The target is an EthD domain-containing protein from Chloroflexota.

Target sequence: MQKLVFVLQLRDDMGREEALRYWREAHGPIACKLPGLKKYVQDHATAALEGDLQFGGVAELWFDSREALESALASPEWRATLADVPNFAVLERSWGALVDEVAVV

Starting nanobody, numbered sequentially along the chain: QVQLQESGGGLVQAGGSLRLSCAGSGRSLSTFLMAWFRQAPGKEREFVSSIWMSSGSTVYRDSVKGRFTIARDNAANAVYLQMNSLKPEDTAVYYCAAVGIKSVNDYWGQGTQVTVSS

Predicted structure:
Amino acid sequence: MQKLVFVLQLRDDMGREEALRYWREAHGPIACKLPGLKKYVQDHATAALEGDLQFGGVAELWFDSREALESALASPEWRATLADVPNFAVLERSWGALVDEVAVV
Amino acid sequence: QVQLQESGGGLVQAGGSLRLSCAGSGRSLSTFLMAWFRQAPGKEREFVSSIWMSSGSTVYRDSVKGRFTIARDNAANAVYLQMNSLKPEDTAVYYCAAVGIKSVNDYWGQGTQVTVSS
Repeated sequence: MQKLVFVLQLRDDMGREEALRYWREAHGPIACKLPGLKKYVQDHATAALEGDLQFGGVAELWFDSREALESALASPEWRATLADVPNFAVLERSWGALVDEVAVV
Repeated sequence: QVQLQESGGGLVQAGGSLRLSCAGSGRSLSTFLMAWFRQAPGKEREFVSSIWMSSGSTVYRDSVKGRFTIARDNAANAVYLQMNSLKPEDTAVYYCAAVGIKSVNDYWGQGTQVTVSS
């Protein structure tokens, strides 16, 4: 399994609850169309451990292989997913990484 | 805007070699995931190989591992695919792509034909 993690910054001109609802209900179905996607999780940040919340949440996306993940990044569905992000988040202030998921317990 | 131009395709006998080139213009390729895809008539486009231009990290489709090598040249703004031990099943139009991770656009070349005869 290969995993993509994407840290999202929500729009400042939108209520936080409204932006998170859009992410779950409108954006989620768009992202679910990615070819080869095996699992999709949205982590909605609810409270900072210190200071103010620094981000809206984290998207986690699983694929069977690095090849499947990179093929999805080259798909029109990835383009459609990114095109929808401005409806609730700020893409330029959001960032992602490919990660190895290590289950310690 | 990025424009990509593939070259190096042609007709070759099985067991032969070809080197494909993908030249970028308009913008540096150095922050892209560069990939080769191929499409045979009547089939879906399929991933062949990729390289992260920043790190040099590479991925290969299982059926081409050991036969194909992808290489970057950031100074020339180019990516290459060395194809050895070619088989008739490698016959396809080969496309170069610049994939932006945070871009609503990706960029594709027009393709170069590779034909492997038995």

All structures and binding effects here are computed, and would need experiments to confirm them.

Problem: What is the predicted net effect on binding of giving the starting nanobody p.Val99Ile, p.Lys102Tyr and p.Asp106Asn?

Solution: A net loss, so the start remains the parent sequence. All three sit in CDR3. Ile99 keeps valine's contacts with target Leu73 and Ala74. Tyr102 still touches target Phe6 and Leu91, but hydrogen-bonds to the backbone of Gly96 instead of Leu91 and Ser94. Asn106 trades a salt bridge with target Arg79 for hydrogen bonds to that residue and the Ala74 backbone, which may be a poor exchange here.

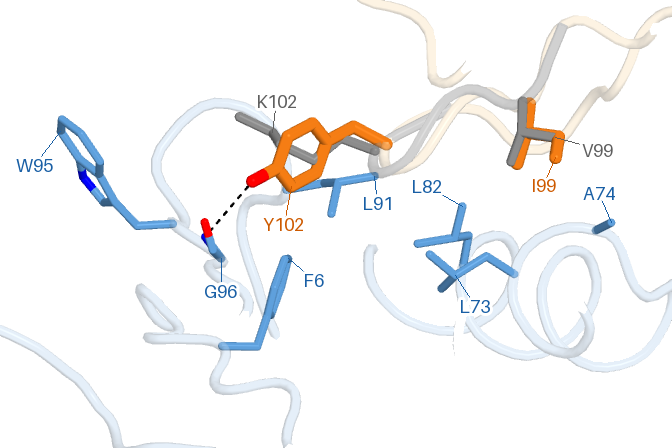
Binder p.Lys102Tyr and p.Val99Ile near target Phe6, Leu73, Ala74 and Gly96, with old side chains gray, new ones orange and target residues blue. Each close-up shows one of several predicted models, with close polar atoms joined by dashes; only those that persist from model to model count as bonds in the text.

Problem: Does the model say p.Lys102Tyr alone improves or worsens binding?

Solution: It worsens it sharply. The ring lies against target Phe6 and Trp95, and the bond to Gly96 forms again. In this setting, that apparently cannot replace lysine's packing on target Leu91 and its hydrogen bonds to the backbone there.

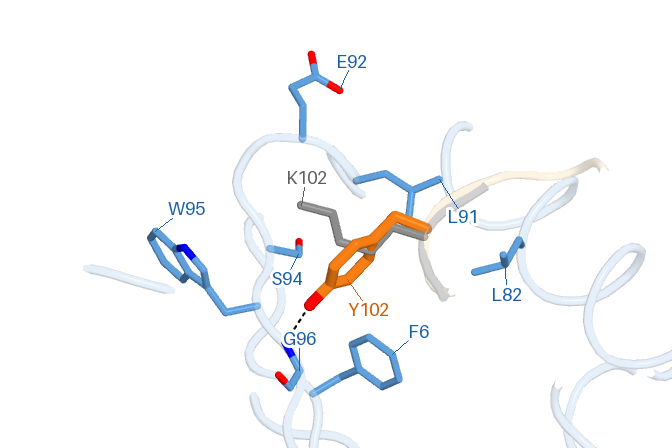
Binder p.Lys102Tyr among target Phe6, Leu91, Ser94, Trp95 and Gly96.

Problem: If p.Ser50Gly, p.Ser57Tyr and p.Val104Ile were made, would predicted binding suffer?

Solution: Yes. The two CDR2 serines give up hydrogen bonds, Ser50 to target Glu70 and Ser57 to target Arg66, although Tyr57 does rest against that arginine. In CDR3, Ile104 covers target Leu82 and Ala83 just as valine does. The missing polar contacts are the likelier cost.

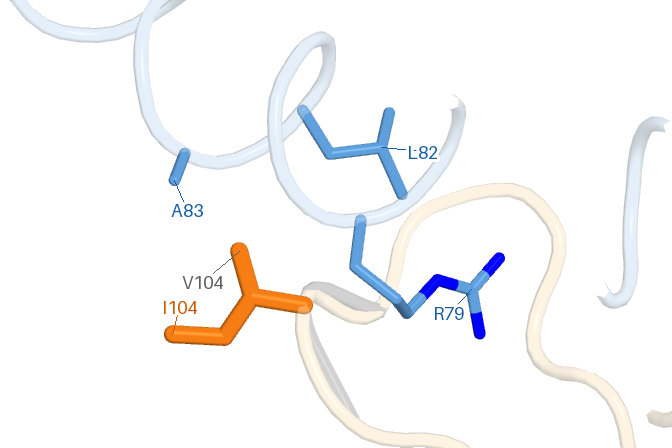
Binder p.Val104Ile beside target Arg79, Leu82 and Ala83.

Problem: What is the expected affinity change for p.Thr31Arg, p.Val99Ile and p.Asp106Thr together?

Solution: A decrease. Position 31 in CDR1 makes no lasting contact either way, and Ile99 keeps the same partners. Thr106 can hydrogen-bond to target Arg79 but cannot pair with its charge as aspartate does, which may explain the drop.

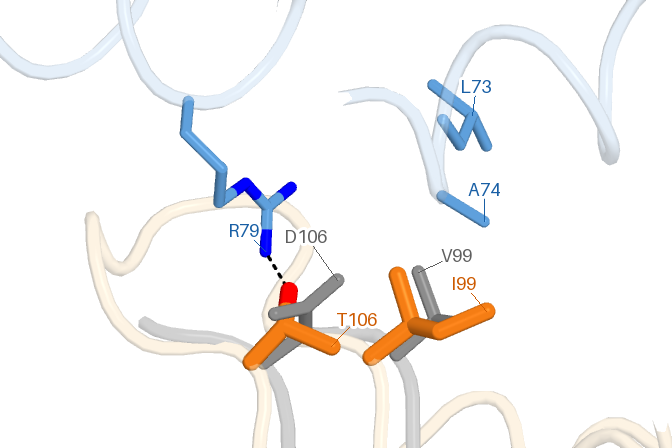
Binder p.Val99Ile and p.Asp106Thr with target Leu73, Ala74 and Arg79.

Problem: Briefly, what do p.Ser50Thr, p.Gly100Lys and p.Asp106Phe do to modelled binding?

Solution: They impair it. Thr50 touches target Glu70 without serine's hydrogen bond. Lys100, in CDR3, loses glycine's backbone hydrogen bond to target Arg79, and Phe106 replaces the salt bridge with packing against Arg79 and Ala74. Each removes a polar interaction, so the blame cannot be pinned on one.

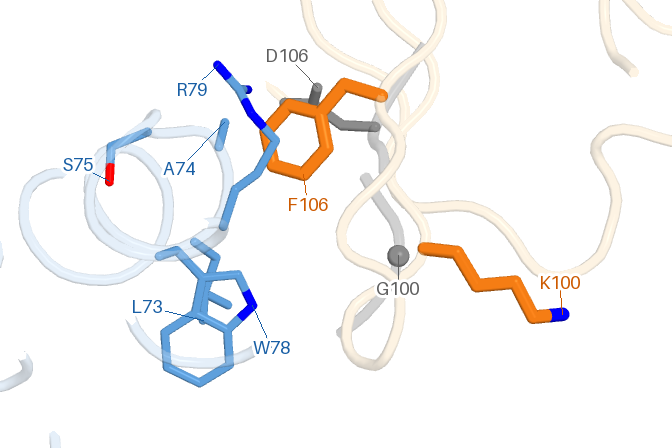
Binder p.Asp106Phe and p.Gly100Lys near target Ala74, Trp78 and Arg79.

Problem: Say we engineer in p.Trp52Arg, p.Lys102Tyr and p.Asp106Asn. Is the prediction a gain, a loss or no real change?

Solution: A gain, and this variant becomes the parent sequence. In CDR2, Trp52 hydrogen-bonds to target Glu70 and touches Leu98. Arg52 instead forms a salt bridge with Glu70, despite sitting near the like charge of target Arg66. Tyr102 again meets target Phe6 and Gly96, and Asn106 bonds to target Ala74 and Arg79. Those two mutations appear in earlier losses, so the new salt bridge is a plausible source of the gain, though this step does not isolate it.

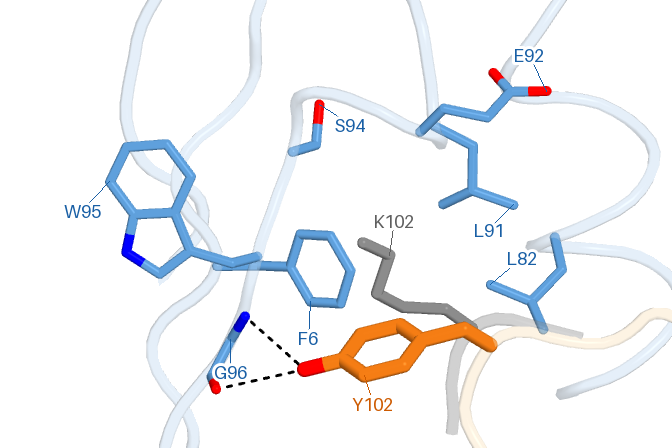
Binder p.Lys102Tyr with target Phe6, Leu91, Trp95 and Gly96.

Problem: What net effect on binding is computed when the parent sequence takes p.Arg52Glu and p.Val99Thr?

Solution: A large loss, with no reliable placement of the nanobody on the target. In the parent's geometry, Glu52 would face the like charge of target Glu70, and Thr99 would bring a hydroxyl to the nonpolar Leu73 and Ala74. Either could be damaging.

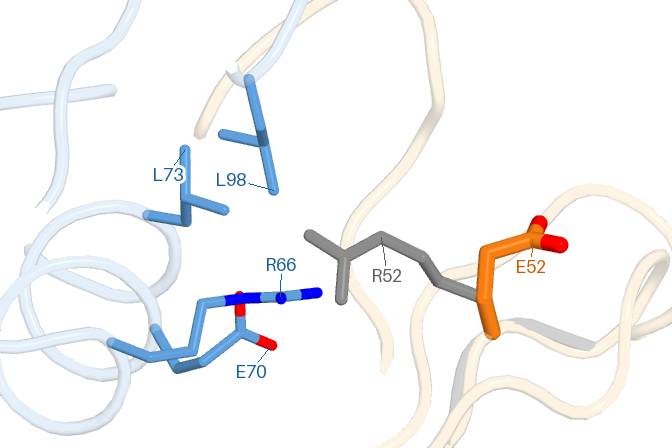
Binder p.Arg52Glu, overlaid on the parent's pose, near target Arg66 and Glu70.

Problem: Can you tell whether p.Tyr102Ala improves or worsens predicted binding?

Solution: It worsens it greatly. Alanine only grazes target Leu82 and Leu91, losing both the packing on Phe6 and the hydrogen bond to Gly96. A methyl group seems far too short to reach these target strands.

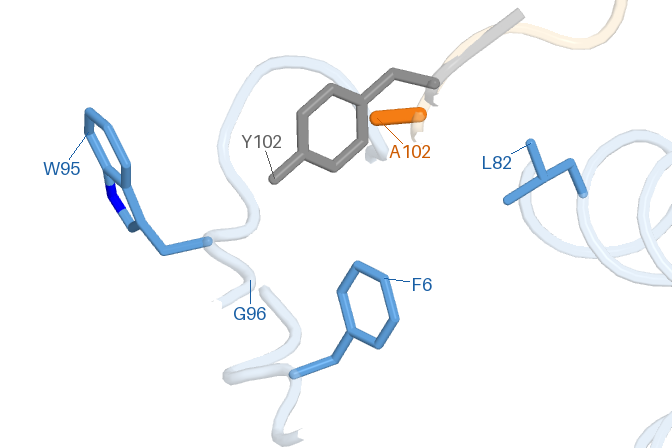
Binder p.Tyr102Ala beside target Phe6, Leu82, Trp95 and Gly96.

Problem: Would binding be expected to suffer with p.Met53Arg and p.Val99Ile?

Solution: No, it is predicted to improve, and both mutations join the parent sequence. Position 53 in CDR2 has no stable target contact before or after. Ile99 offers a little more nonpolar surface to target Leu73 and Ala74, and framework Trp108 now reaches Ala74 too. Snugger packing is plausible, but Ile99 also appears in two earlier losses, and Arg53 may contribute indirectly.

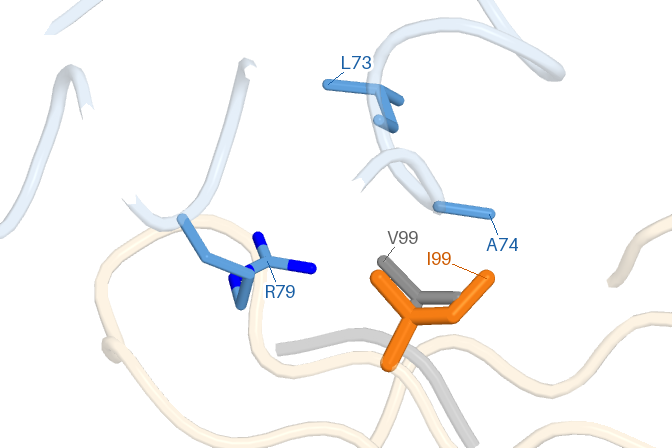
Binder p.Val99Ile near target Leu73, Ala74 and Arg79.

Problem: What affinity change is expected from p.Gly100Glu with p.Val104Trp?

Solution: A decrease. Trp104 extends valine's reach from target Leu82 and Ala83 to Pro86 and Leu91. However, binder positions 100 and 103 both lose their backbone hydrogen bonds to target Arg79, and Ile99 leaves target Leu73. The extra surface seems not to pay for a disturbed CDR3.

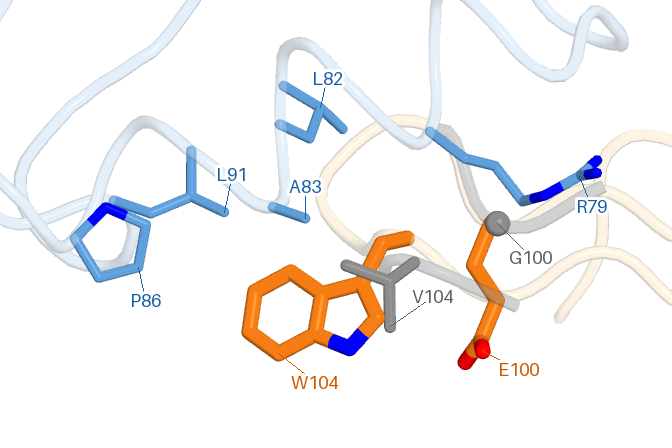
Binder p.Val104Trp and p.Gly100Glu with target Arg79, Leu82, Ala83, Pro86 and Leu91.

Problem: In brief, how do p.Gly100Pro and p.Asn105Glu affect computed binding?

Solution: They impair it badly. Position 105 in CDR3 only brushes target Arg79 with either side chain. Pro100 loses the backbone bond to that arginine, and Ile99 again slips off target Leu73. Proline's rigid ring may forbid a loop shape that glycine allows.

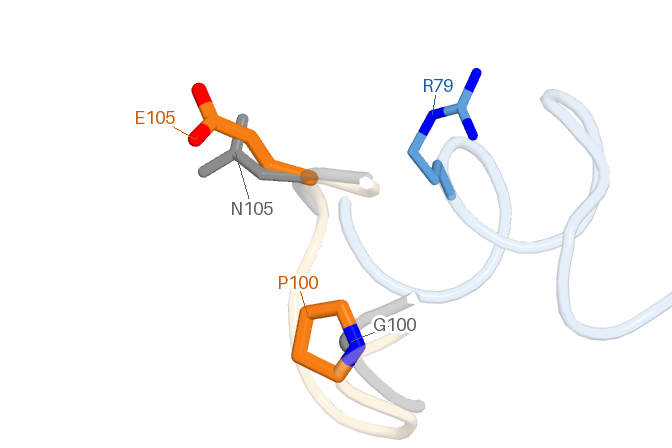
Binder p.Gly100Pro and p.Asn105Glu beside target Arg79.

Problem: Suppose we introduce p.Ser50Gly, p.Ile99Lys and p.Tyr102Ala. Gain, loss or no real change in modelled binding?

Solution: A heavy loss, and the model finds no convincing bound arrangement. Ala102 is already costly alone. Removing Ser50's hydroxyl from target Glu70 and placing a charge against target Leu73 and Ala74 probably add to the damage.

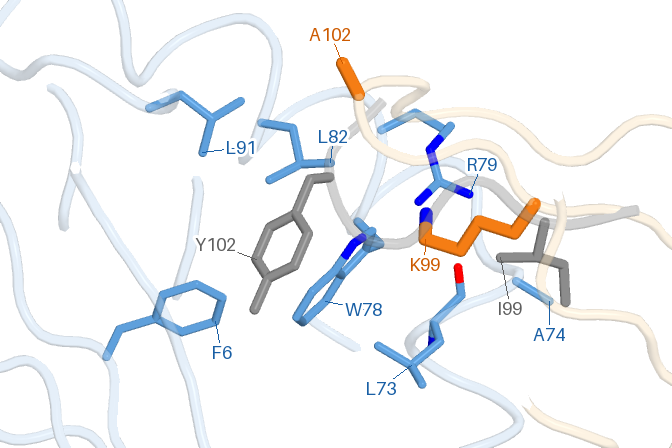
Binder p.Tyr102Ala and p.Ile99Lys, overlaid on the parent's pose, near target Phe6, Leu73 and Ala74.

Problem: What is the net effect of p.Tyr102Phe on predicted binding?

Solution: A net loss, though milder than with alanine. The ring still sits against target Phe6, but without the hydroxyl there is no hydrogen bond to the Gly96 backbone. Together, the two substitutions suggest that ring and hydroxyl each contribute.

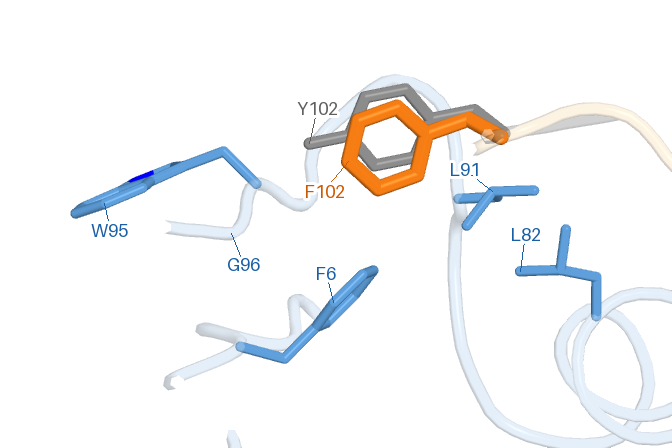
Binder p.Tyr102Phe with target Phe6, Trp95 and Gly96.

Problem: Is p.Arg52Leu predicted to improve or worsen binding?

Solution: It worsens it severely, leaving no trustworthy model of the complex. Leucine can offer target Glu70 neither arginine's salt bridge nor the original tryptophan's hydrogen bond. Removing the repulsion from target Arg66 apparently counts for much less than giving Glu70 a partner.

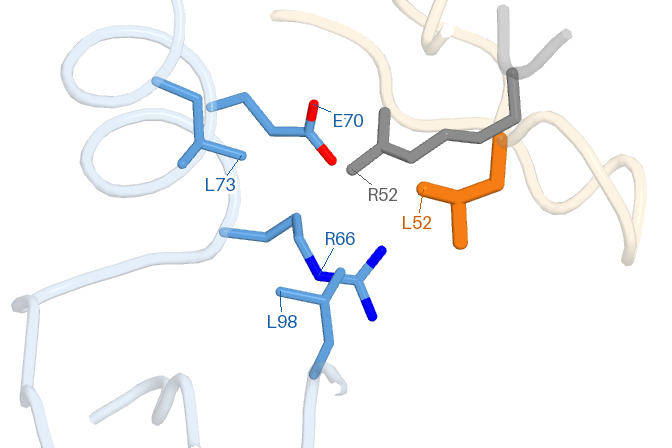
Binder p.Arg52Leu near target Arg66, Glu70, Leu73 and Leu98.

Problem: If p.Val59Ala were made, would computed binding suffer?

Solution: Yes, considerably. This CDR2 residue still touches target Arg66 and Glu70, but binder Leu33 and Ile99 both lose contact with target Leu73. Valine's bulk may help seat the nanobody against the helix, so that trimming it loosens packing elsewhere.

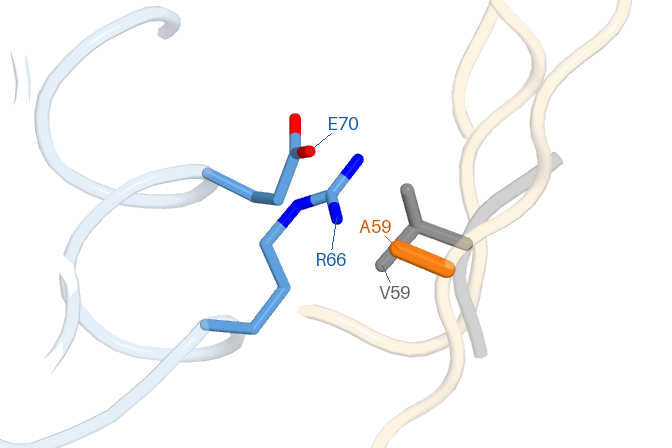
Binder p.Val59Ala against target Arg66 and Glu70.

Problem: What is the expected affinity change for p.Gly100Tyr?

Solution: A steep decrease. Tyrosine finds no lasting partner, binder positions 100 and 103 lose their backbone bonds to target Arg79, and Leu33 and Ile99 come off target Leu73. This lone mutation strengthens the inference that CDR3 needs glycine here to adopt its bound shape.

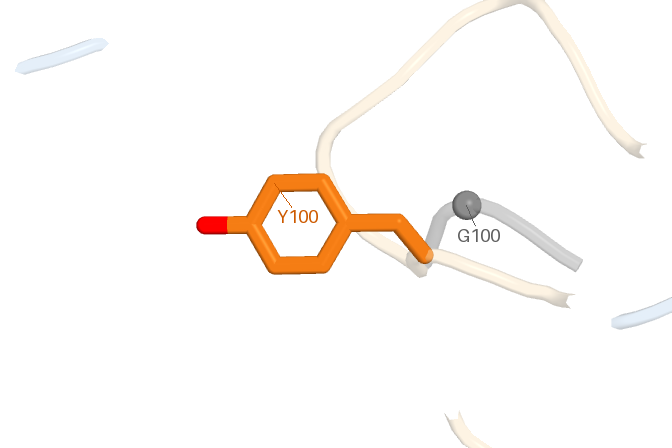
Binder p.Gly100Tyr, with no target residue close enough to draw.

Problem: Briefly, what does p.Asn105Glu alone do to predicted binding?

Solution: It improves it, and is carried into the parent sequence. Like asparagine, Glu105 only skims target Arg79, so the contacts do not explain the gain. Longer-range attraction between opposite charges is one possibility. The result also points to proline as the problem in the earlier pairing with p.Gly100Pro.

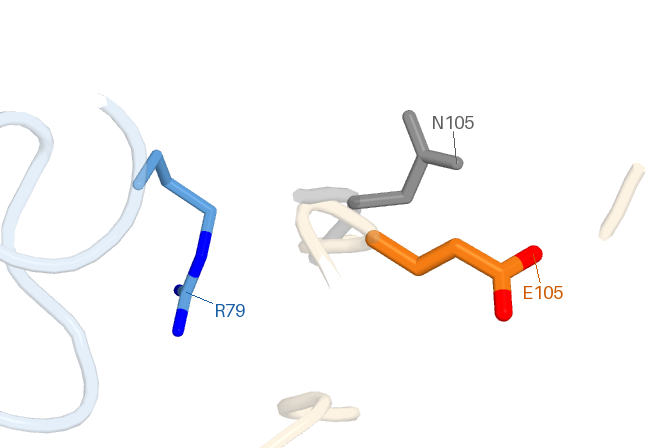
Binder p.Asn105Glu beside target Arg79.

Problem: Say we add p.Leu33Phe and p.Gly100Asp. Does the model give a gain, a loss or no real change?

Solution: A large loss. In CDR1, Phe33 keeps leucine's contact with target Leu73 and adds Glu70, while binder Ile101 gains packing on target Leu73 and Trp78. Yet the backbone bonds from positions 100 and 103 to target Arg79 disappear again. Replacing glycine is the likely cause, leaving phenylalanine's own effect unknown.

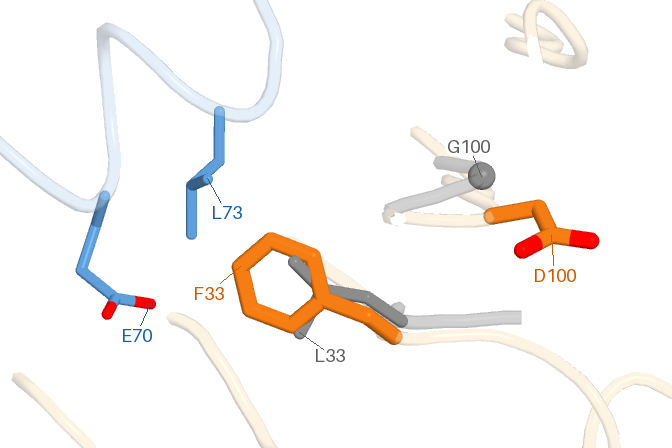
Binder p.Leu33Phe and p.Gly100Asp, with target Glu70 and Leu73.

The best design carries p.Trp52Arg, p.Met53Arg, p.Val99Ile, p.Lys102Tyr, p.Asn105Glu and p.Asp106Asn. It is predicted to bind far better than the start, with a confidently modelled interface.

Final sequence: QVQLQESGGGLVQAGGSLRLSCAGSGRSLSTFLMAWFRQAPGKEREFVSSIRRSSGSTVYRDSVKGRFTIARDNAANAVYLQMNSLKPEDTAVYYCAAIGIYSVENYWGQGTQVTVSS

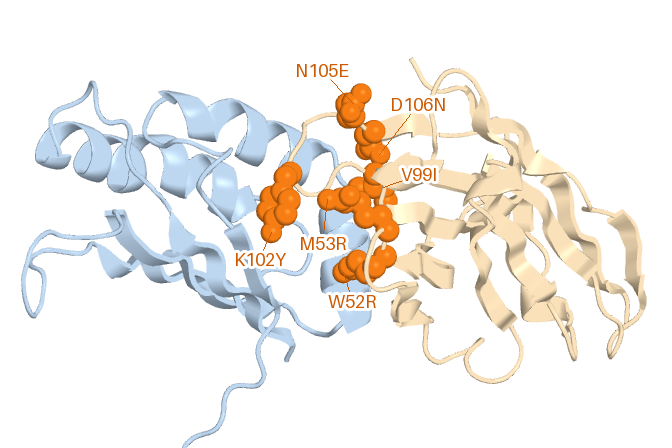
The whole final complex, with the target pale blue, the binder pale orange and side chains that differ from the start as orange spheres.

The predictions favor a binder that gives the target's acidic helix residues polar partners: Arg52 and the Ser50 hydroxyl for Glu70, and framework Arg61 for Glu67. Nonpolar side chains at binder positions 33 and 99, with framework Phe37 and Trp108, cover target Leu73 and Ala74, while Val59 supplies bulk against target Arg66 and Glu70.

In CDR3, they favor Gly100, which appears to let the binder backbone hydrogen-bond to target Arg79, with Asn106 and an acidic residue at 105 nearby. Alongside the other retained mutations, position 102 does best with tyrosine, offering a ring to target Phe6 and a hydroxyl to the Gly96 backbone, although the same mutation hurts the starting design on its own.

The models argue against any tested replacement of Gly100, leucine or an acid at 52, and alanine at 59 or 102. Variants that put a polar residue at 99, or add bulk while giving up hydrogen bonds, also fare poorly, though those changes are only tested in combination with others.